# Redesigning a nanobody against a Halomonas head-tail joining protein

The target, a head-tail joining protein from Halomonas (possibly one domain of it): MSFSDLSDRLDEAVMEHLADTQSGTYTPATGDPVTLPVIVERDVERTVGGYQGTVVERRTELSVLLADLPDAKRGETITVGSDTWVLETPLANDGRWITWKVKPERP

The starting nanobody, numbered sequentially along the chain: QVQLQESGGGLVQAGGSLRLSCAASGSISSIDIVTWYRQAPGKQREWVATMLDSGKIIYASSVEGRFTLSRDNAKNTVYLQMNSLKPEDTAVYYCNLHIGKTAYWGQGTQVTVSS

This is the structural model for those sequences.
């Protein structure tokens, strides 16, 4: 294994840790829960634009594979560890990952 | 295009082991994400294990410690080593591979674990 290979693997491990890639449980409105790999990025600051200009938003982003959850709905939940996240707004779909803006289930 | 062939299923006694293979052929650029699923009769498909682009592997809690996901890039083949098998592991096992931004599915291989 070359030095470059070690460096690349370390960078990805750090990113996955920061993004908290873990096993999670999706709870549909009807039907049985689904276990799947989940990427969570907590407290991300994003610049979002709109008609009235640019704002900075702090949010949590949650990504799942399209193959696992092609039909997830706003308001459904995904639990990762002790945290339960409510799906709020789909943000991106790159053909592999679907990324959602999420909020904690608890106020 | 790309074709996937699963193999290695069969009938095994509880406590036994099987190794499933999923071989990709055709126009293979790179295998980016590897996922195994299983589906028992009358149940919805269940996620088993995923290897990410980084090489990190995540297992469902029901199989962690018993199953091992691996790959052989030279052969464009991925493997699921299944140890300490239980009757509850009985299912059709499917591989799903992301190759060149496209997801491909195998046809499935039956695993039957007798008590």

Everything said here about structures and binding comes from computational prediction, not measurement.

## CDR2 and the neighboring loops

Q: What does p.Leu52Lys/p.Lys101Tyr do to the starting nanobody?

A: Computed binding goes down sharply. In the starting design, our first baseline, CDR2's Leu52 rests against target Thr21 and Trp97, while CDR3's Lys101 only grazes target Gly95. The mutant cannot be placed reliably on the target. Burying a charge at position 52 is a plausible cause, though either change could contribute.

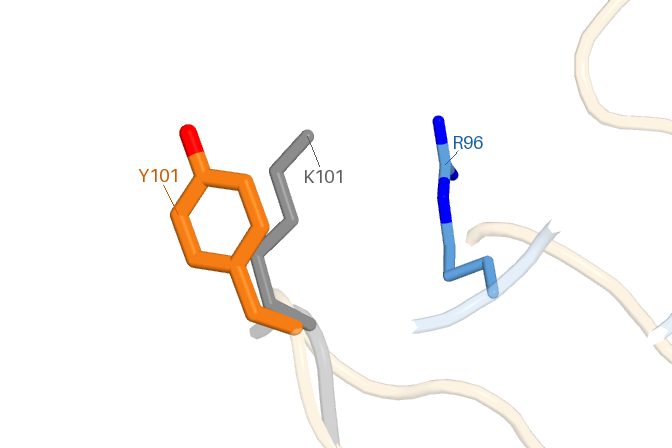
The p.Lys101Tyr change overlaid on the baseline pose, with the old side chain in gray, the new one in orange and target Arg96 in blue. These views use one predicted model apiece and draw its polar contacts as dashes; a bond that most other predictions lack is treated as absent in the text.

Q: What happens when two acidic side chains lengthen, in p.Asp32Glu/p.Asp53Glu?

A: The pair is predicted to be advantageous and becomes the baseline. Both positions keep their salt bridges to target Arg96, and Glu53 adds a hydrogen bond to target Trp97. Glutamate's extra methylene may let position 53 reach both partners at once.

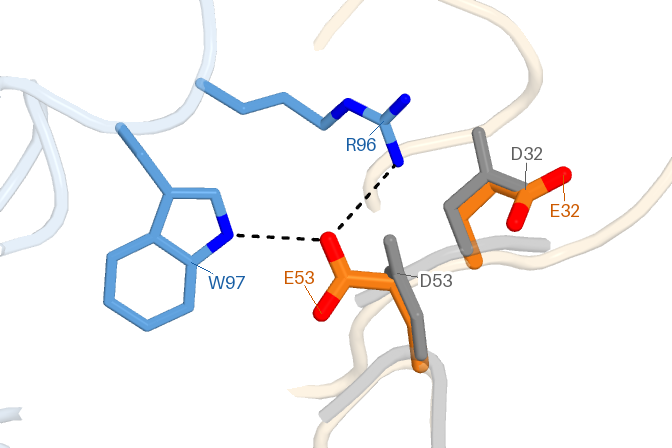
The p.Asp32Glu/p.Asp53Glu changes with target Arg96 and Trp97.

Q: How does p.Leu52Gln/p.Ser54Trp fare?

A: The calculation strongly disfavors it and finds no dependable binding mode. Glutamine puts a polar amide where leucine meets target Thr21 and Trp97, while a bulky tryptophan replaces a serine with no lasting target contact. Either could upset the fit of CDR2.

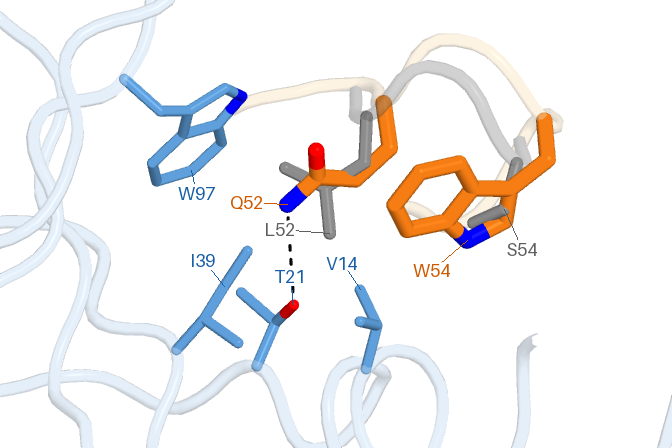
The p.Leu52Gln/p.Ser54Trp changes with target Val14, Thr21, Ile39 and Trp97.

Q: What about p.Glu53Trp/p.Ser54Val?

A: It is predicted to be severely damaging, and its position on the target is uncertain. Tryptophan cannot reproduce Glu53's salt bridge to target Arg96, which may explain the loss, although valine at 54 could also alter the loop.

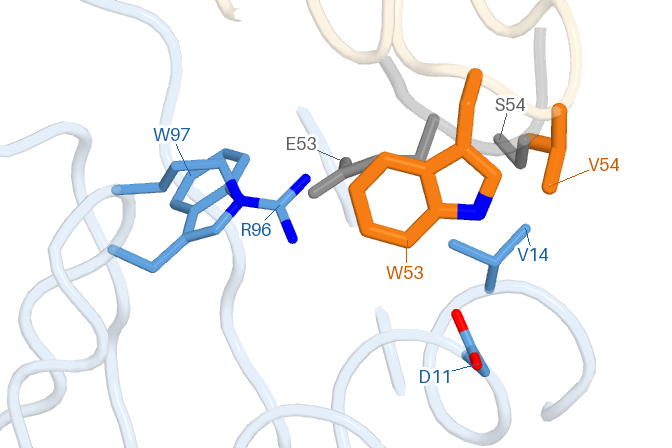
The p.Glu53Trp/p.Ser54Val changes overlaid on the baseline pose, with target Asp11, Val14, Arg96 and Trp97.

Q: What comes of shortening two side chains with p.Glu32Asp/p.Ile58Val?

A: The changes are predicted to be tolerated, with no clear gain, so the baseline stays. Asp32 still forms a salt bridge with target Arg96, and Val58 meets target Thr21 and Gln22 just as isoleucine does. Both positions seem to have some latitude in length.

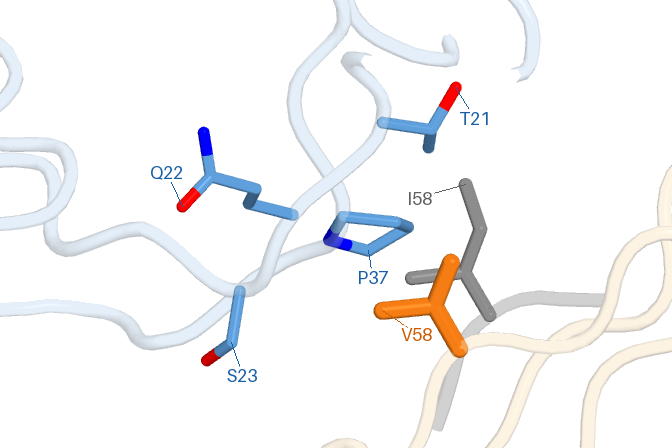
The p.Ile58Val change with target Thr21, Gln22, Ser23 and Pro37.

## Around target Leu65, Arg96 and Trp97

Q: How does the complex respond to p.Ile33Tyr/p.Glu53Val?

A: The mutant is predicted to destabilize it greatly, and no convincing arrangement emerges. In the baseline, CDR1's Ile33 lies against target Leu65 and Trp97, where tyrosine may be too large. Valine, meanwhile, cannot make Glu53's polar links to target Arg96 and Trp97.

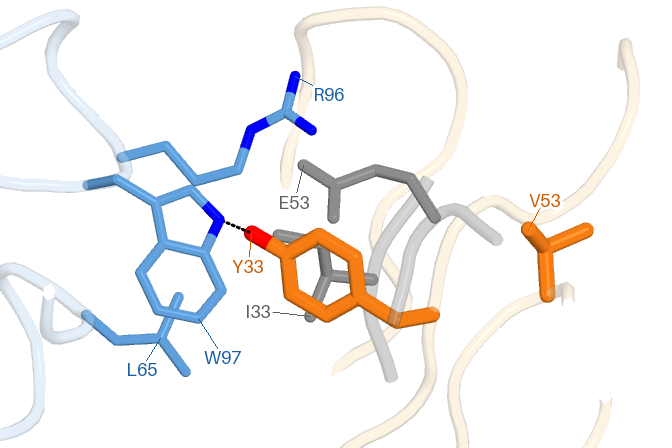
The p.Ile33Tyr/p.Glu53Val changes with target Leu65, Arg96 and Trp97.

Q: And p.Leu52Gln/p.Glu53Asp?

A: It is far inferior by the score, with no trustworthy placement. Asp53 is compatible with the starting complex, so suspicion falls mainly on Gln52, which replaces a hydrophobic contact with target Thr21 and Trp97. Shortening the acid may add to the cost.

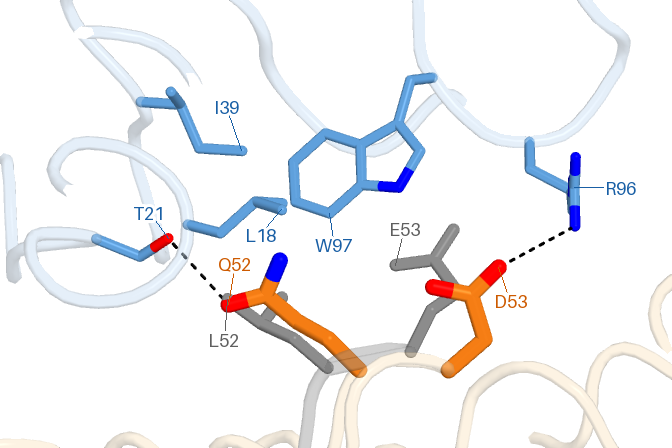
The p.Leu52Gln/p.Glu53Asp changes with target Leu18, Thr21, Ile39, Arg96 and Trp97.

Q: What is the effect of p.Leu52Val/p.Asn96Ser?

A: Computed binding goes up, and both changes enter the baseline. Val52 stays against target Trp97 and trades Thr21 for Leu18. Binder Glu53 also reaches target Leu18, and binder Lys56 gains a hydrogen bond to the backbone of target Ala19, although some packing against target Thr21 and Asp68 is lost. A smaller hydrophobic residue may let CDR2 settle differently. Binder position 96 has no persistent target contact before or after, but an indirect contribution is possible.

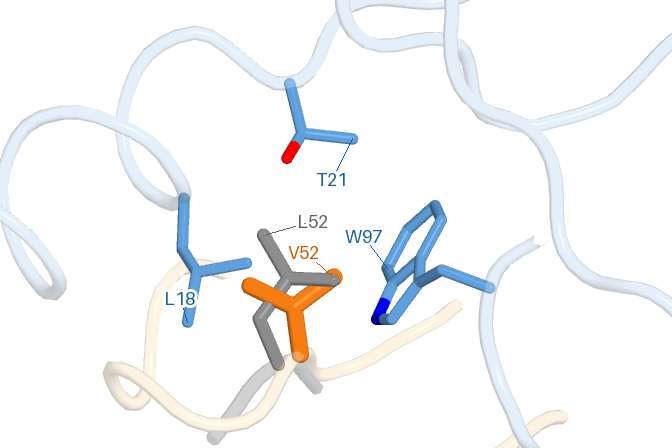
The p.Leu52Val change with target Leu18, Thr21 and Trp97.

Q: Where does p.Glu32Phe/p.Gly100Arg lead?

A: Computed binding drops steeply, leaving no well-defined complex. The mutant removes Glu32's salt bridge to target Arg96 and puts a positive charge where Gly100 brushes that same arginine. Lost attraction and added repulsion are both reasonable explanations.

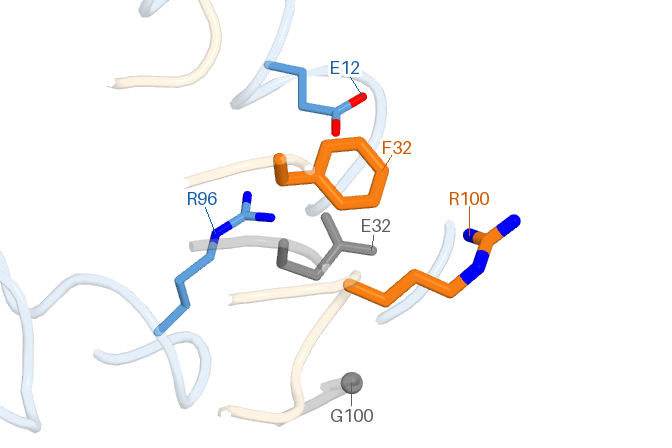
The p.Glu32Phe/p.Gly100Arg changes with target Glu12 and Arg96.

Q: How does p.Ile33Leu/p.Tyr59Asn compare with the baseline?

A: It is inferior by the score. Ile33 touches target Leu65, Arg96 and Trp97, whereas Leu33 keeps only Leu65. Binder Val52 also loses target Trp97, and gains elsewhere, including a hydrogen bond from binder His98 to target Arg96, apparently do not compensate. Position 59 skims target Ser23 either way, so side-chain branching at 33 is the likelier issue.

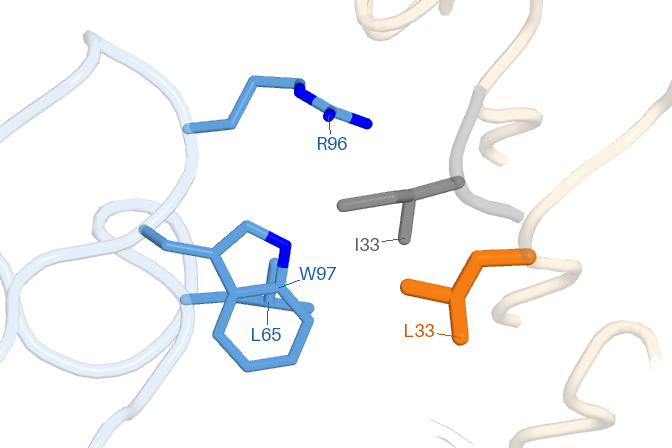
The p.Ile33Leu change with target Leu65, Arg96 and Trp97.

Q: What follows from p.Val52Thr/p.Lys101Leu?

A: The calculation disfavors it. Threonine, shaped like valine but more polar, keeps target Trp97 and loses Leu18. Leu101 leans on target Arg96 but gives up lysine's hydrogen bond to the backbone of target Asp94. Either loss could matter.

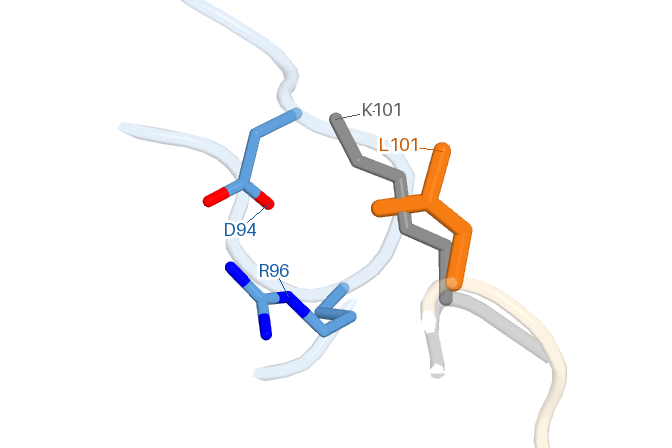
The p.Lys101Leu change with target Asp94 and Arg96.

Q: What does p.Glu53Tyr/p.Tyr59Phe do?

A: It is predicted to be highly damaging, and the nanobody finds no reliable seat. Tyr59 is peripheral, whereas Glu53 touches target Leu18, pairs with Arg96 and hydrogen-bonds to Trp97. Every mutant so far that removes this acid fares badly, suggesting that its charge matters, though each carries a second change.

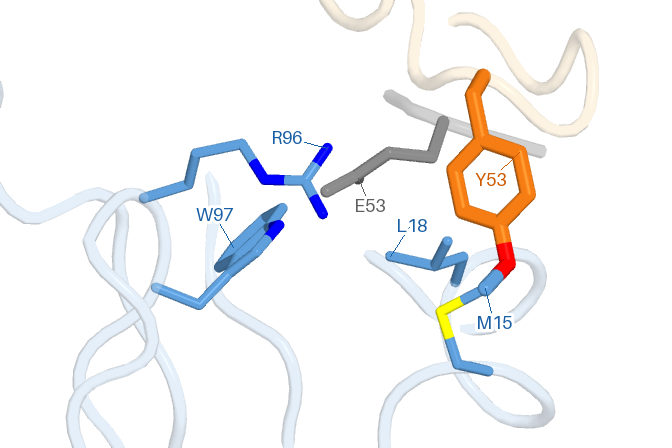
The p.Glu53Tyr change with target Met15, Leu18, Arg96 and Trp97.

Q: What if one residue shrinks and another grows, in p.Thr35Gly/p.Ser54Phe?

A: The pair is predicted to destabilize the complex. Glycine removes binder Thr35's faint contact with target Leu65. Position 54 moves from target Met15 and Leu18 to Glu12 and Glu16, acidic neighbors that may suit a phenyl ring poorly. Binder Ile33 also loses target Arg96, and binder Glu53 loses target Leu18.

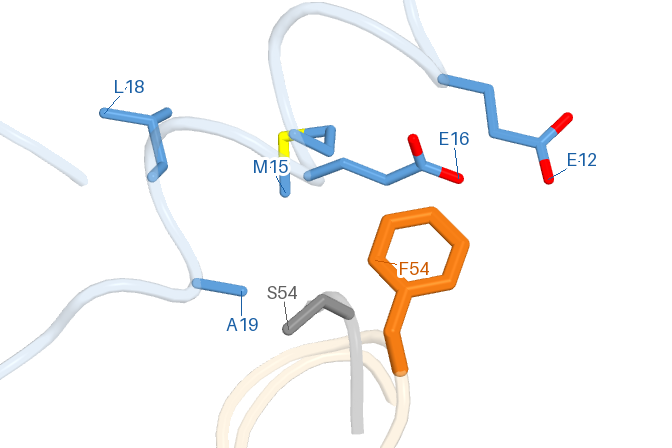
The p.Ser54Phe change with target Glu12, Met15, Glu16, Leu18 and Ala19.

Q: How does p.Ile33Phe/p.Ala103Glu turn out?

A: It is heavily disfavored by the calculation, with no clear binding geometry. A rigid ring may not fit where Ile33 meets target Leu65, Arg96 and Trp97. The new charge at 103, where alanine lightly touches target Ala67, could also play a part.

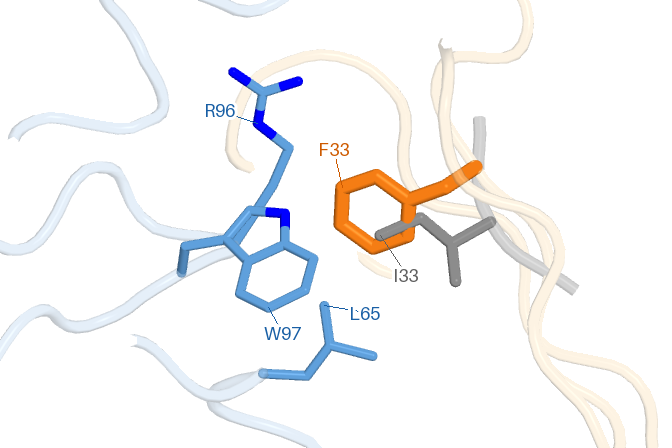
The p.Ile33Phe change with target Leu65, Arg96 and Trp97.

## CDR3 and the surrounding contacts

Q: What happens with p.Ile58Pro/p.His98Tyr?

A: This mutant is predicted to stabilize the complex and becomes the baseline. Tyr98 keeps histidine's contact with target Arg96 and extends to Ala67, in a short target helix, hydrogen-bonding to its backbone. Pro58 stays on target Thr21 and exchanges Ser23 for Gln22, while binder Lys56 swaps its hydrogen bond to target Thr21 for packing. Tyrosine's longer reach is an appealing explanation, but proline may share the credit.

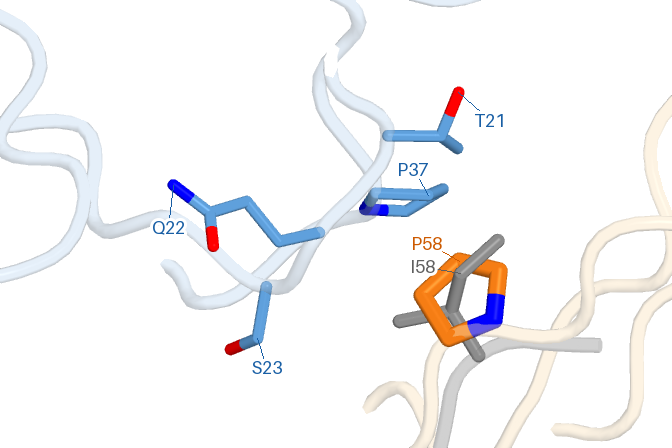
The p.Ile58Pro change with target Thr21, Gln22, Ser23 and Pro37.

Q: What about the chemically conservative p.Tyr98Phe/p.Lys101Arg?

A: Computed binding goes down a long way. Without the hydroxyl, Phe98 keeps target Arg96 but loses Ala67. Arg101 replaces lysine's backbone hydrogen bond to target Asp94 with a salt bridge, yet brings its positive charge close to target Arg96. Binder Gly100 also loses its backbone hydrogen bond to that arginine. Repulsion and missing hydrogen bonds probably outweigh the new ion pair.

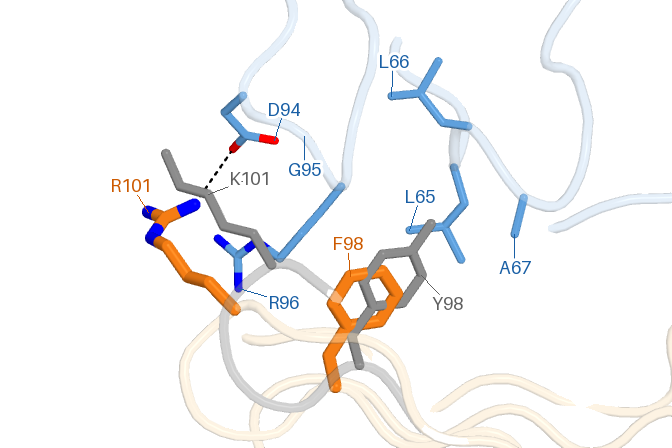
The p.Tyr98Phe/p.Lys101Arg changes with target Leu65, Ala67, Asp94 and Arg96.

Q: How does p.Ile33Met/p.Glu53Asp perform?

A: By the score it is greatly inferior, and its orientation is unresolved. Flexible methionine may fill Ile33's place against target Leu65, Arg96 and Trp97 less snugly, while aspartate may be too short to keep Glu53's hydrogen bond to target Trp97.

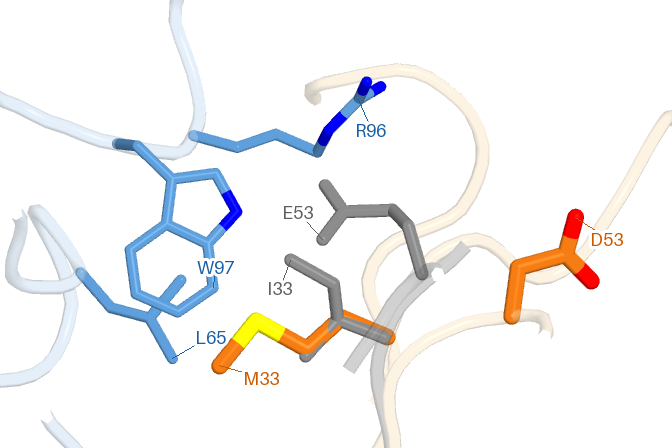
The p.Ile33Met/p.Glu53Asp changes overlaid on the baseline pose, with target Leu65, Arg96 and Trp97.

Q: What do two aromatic residues in CDR1 bring, in p.Ile33Tyr/p.Thr35Trp?

A: They are predicted to be very damaging, and no credible complex results. Binder Ile33 and Thr35 both lie by target Leu65, the latter only just in contact. Two large side chains here could crowd the surface.

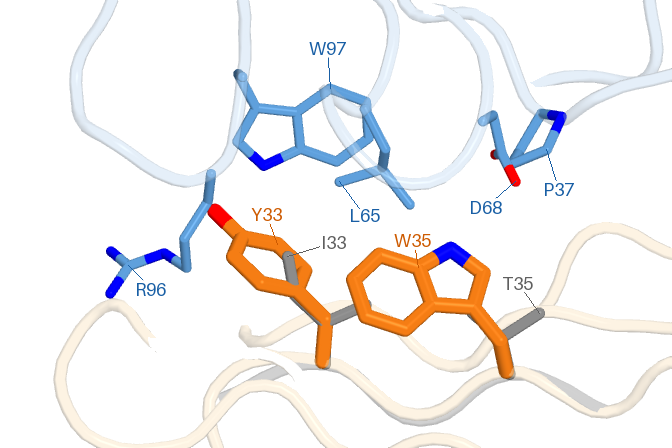
The p.Ile33Tyr/p.Thr35Trp changes overlaid on the baseline pose, with target Pro37, Leu65, Asp68, Arg96 and Trp97.

Q: What is the outcome of p.Thr35Ile/p.Lys101Tyr?

A: The calculation strongly disfavors it. Binder Ile35 makes fuller contact with target Leu65, and Tyr101 lies along target Asp94, Gly95 and Arg96. Lysine's hydrogen bond to the Asp94 backbone disappears, but the contacts alone do not explain so large a drop.

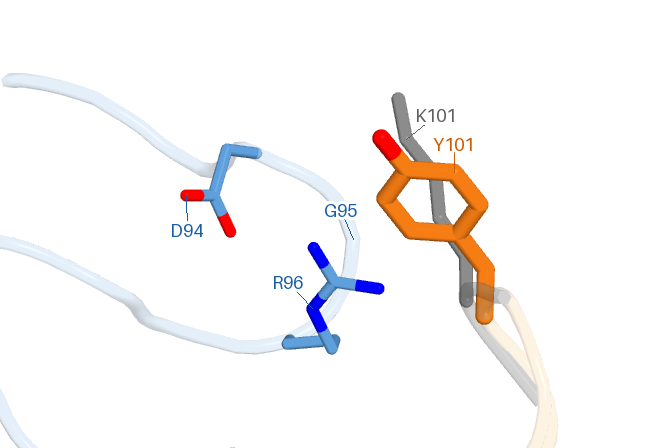
The p.Lys101Tyr change with target Asp94, Gly95 and Arg96.

## The whole interface

The best design carries p.Asp32Glu/p.Leu52Val/p.Asp53Glu/p.Ile58Pro/p.Asn96Ser/p.His98Tyr. It is far superior to the start by the score, and its interface is predicted with confidence.

Its sequence: QVQLQESGGGLVQAGGSLRLSCAASGSISSIEIVTWYRQAPGKQREWVATMVESGKIPYASSVEGRFTLSRDNAKNTVYLQMNSLKPEDTAVYYCSLYIGKTAYWGQGTQVTVSS

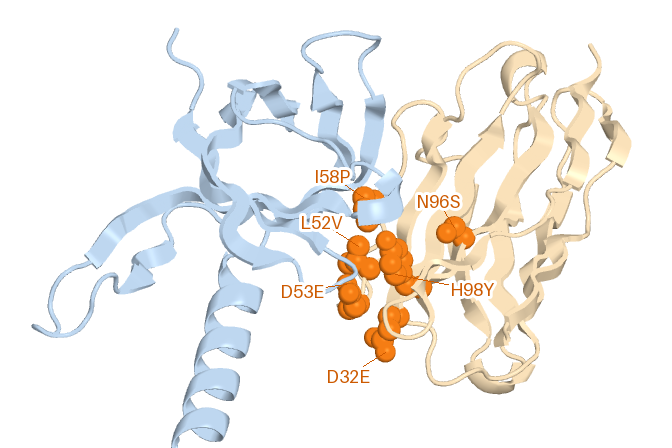
The final complex, with the target in pale blue, the binder in pale orange and side chains that differ from the start as orange spheres.

The predictions favor a binder that surrounds target Arg96 and Trp97. Because the changes come in pairs, preferences at single positions remain inferences. Glutamate suits binder position 53, where it forms a salt bridge to the arginine and a hydrogen bond to the tryptophan. Either acid seems acceptable at 32, although Glu32 touches target Arg96 without a salt bridge in the final model. Beside them, compact, beta-branched hydrophobic residues are preferred: Ile33 against target Leu65, Arg96 and Trp97, and Val52 against target Thr21 and Trp97.

Around this center, the predictions favor hydrogen bonds to the target's backbone, from binder Tyr98 to Ala67, binder Lys101 to Asp94 and binder Lys56 to Ala19. Binder Gly100 adds a backbone hydrogen bond with target Arg96, and position 58 accepts a modest nonpolar residue beside target Thr21. In the unchanged framework, Trp47 covers target Ser23, Thr35, Leu36 and Pro37, while Tyr37 hydrogen-bonds to target Asp68.

On the binder, the calculations argue against polar or charged residues at 52, aromatic residues at 33 or 54, loss of the acid at 32 or 53, and an arginine at 100 or 101 near target Arg96. Mutants that replace binder Thr35 are also disfavored, as are those carrying even close substitutes for Ile33, Tyr98 or Lys101.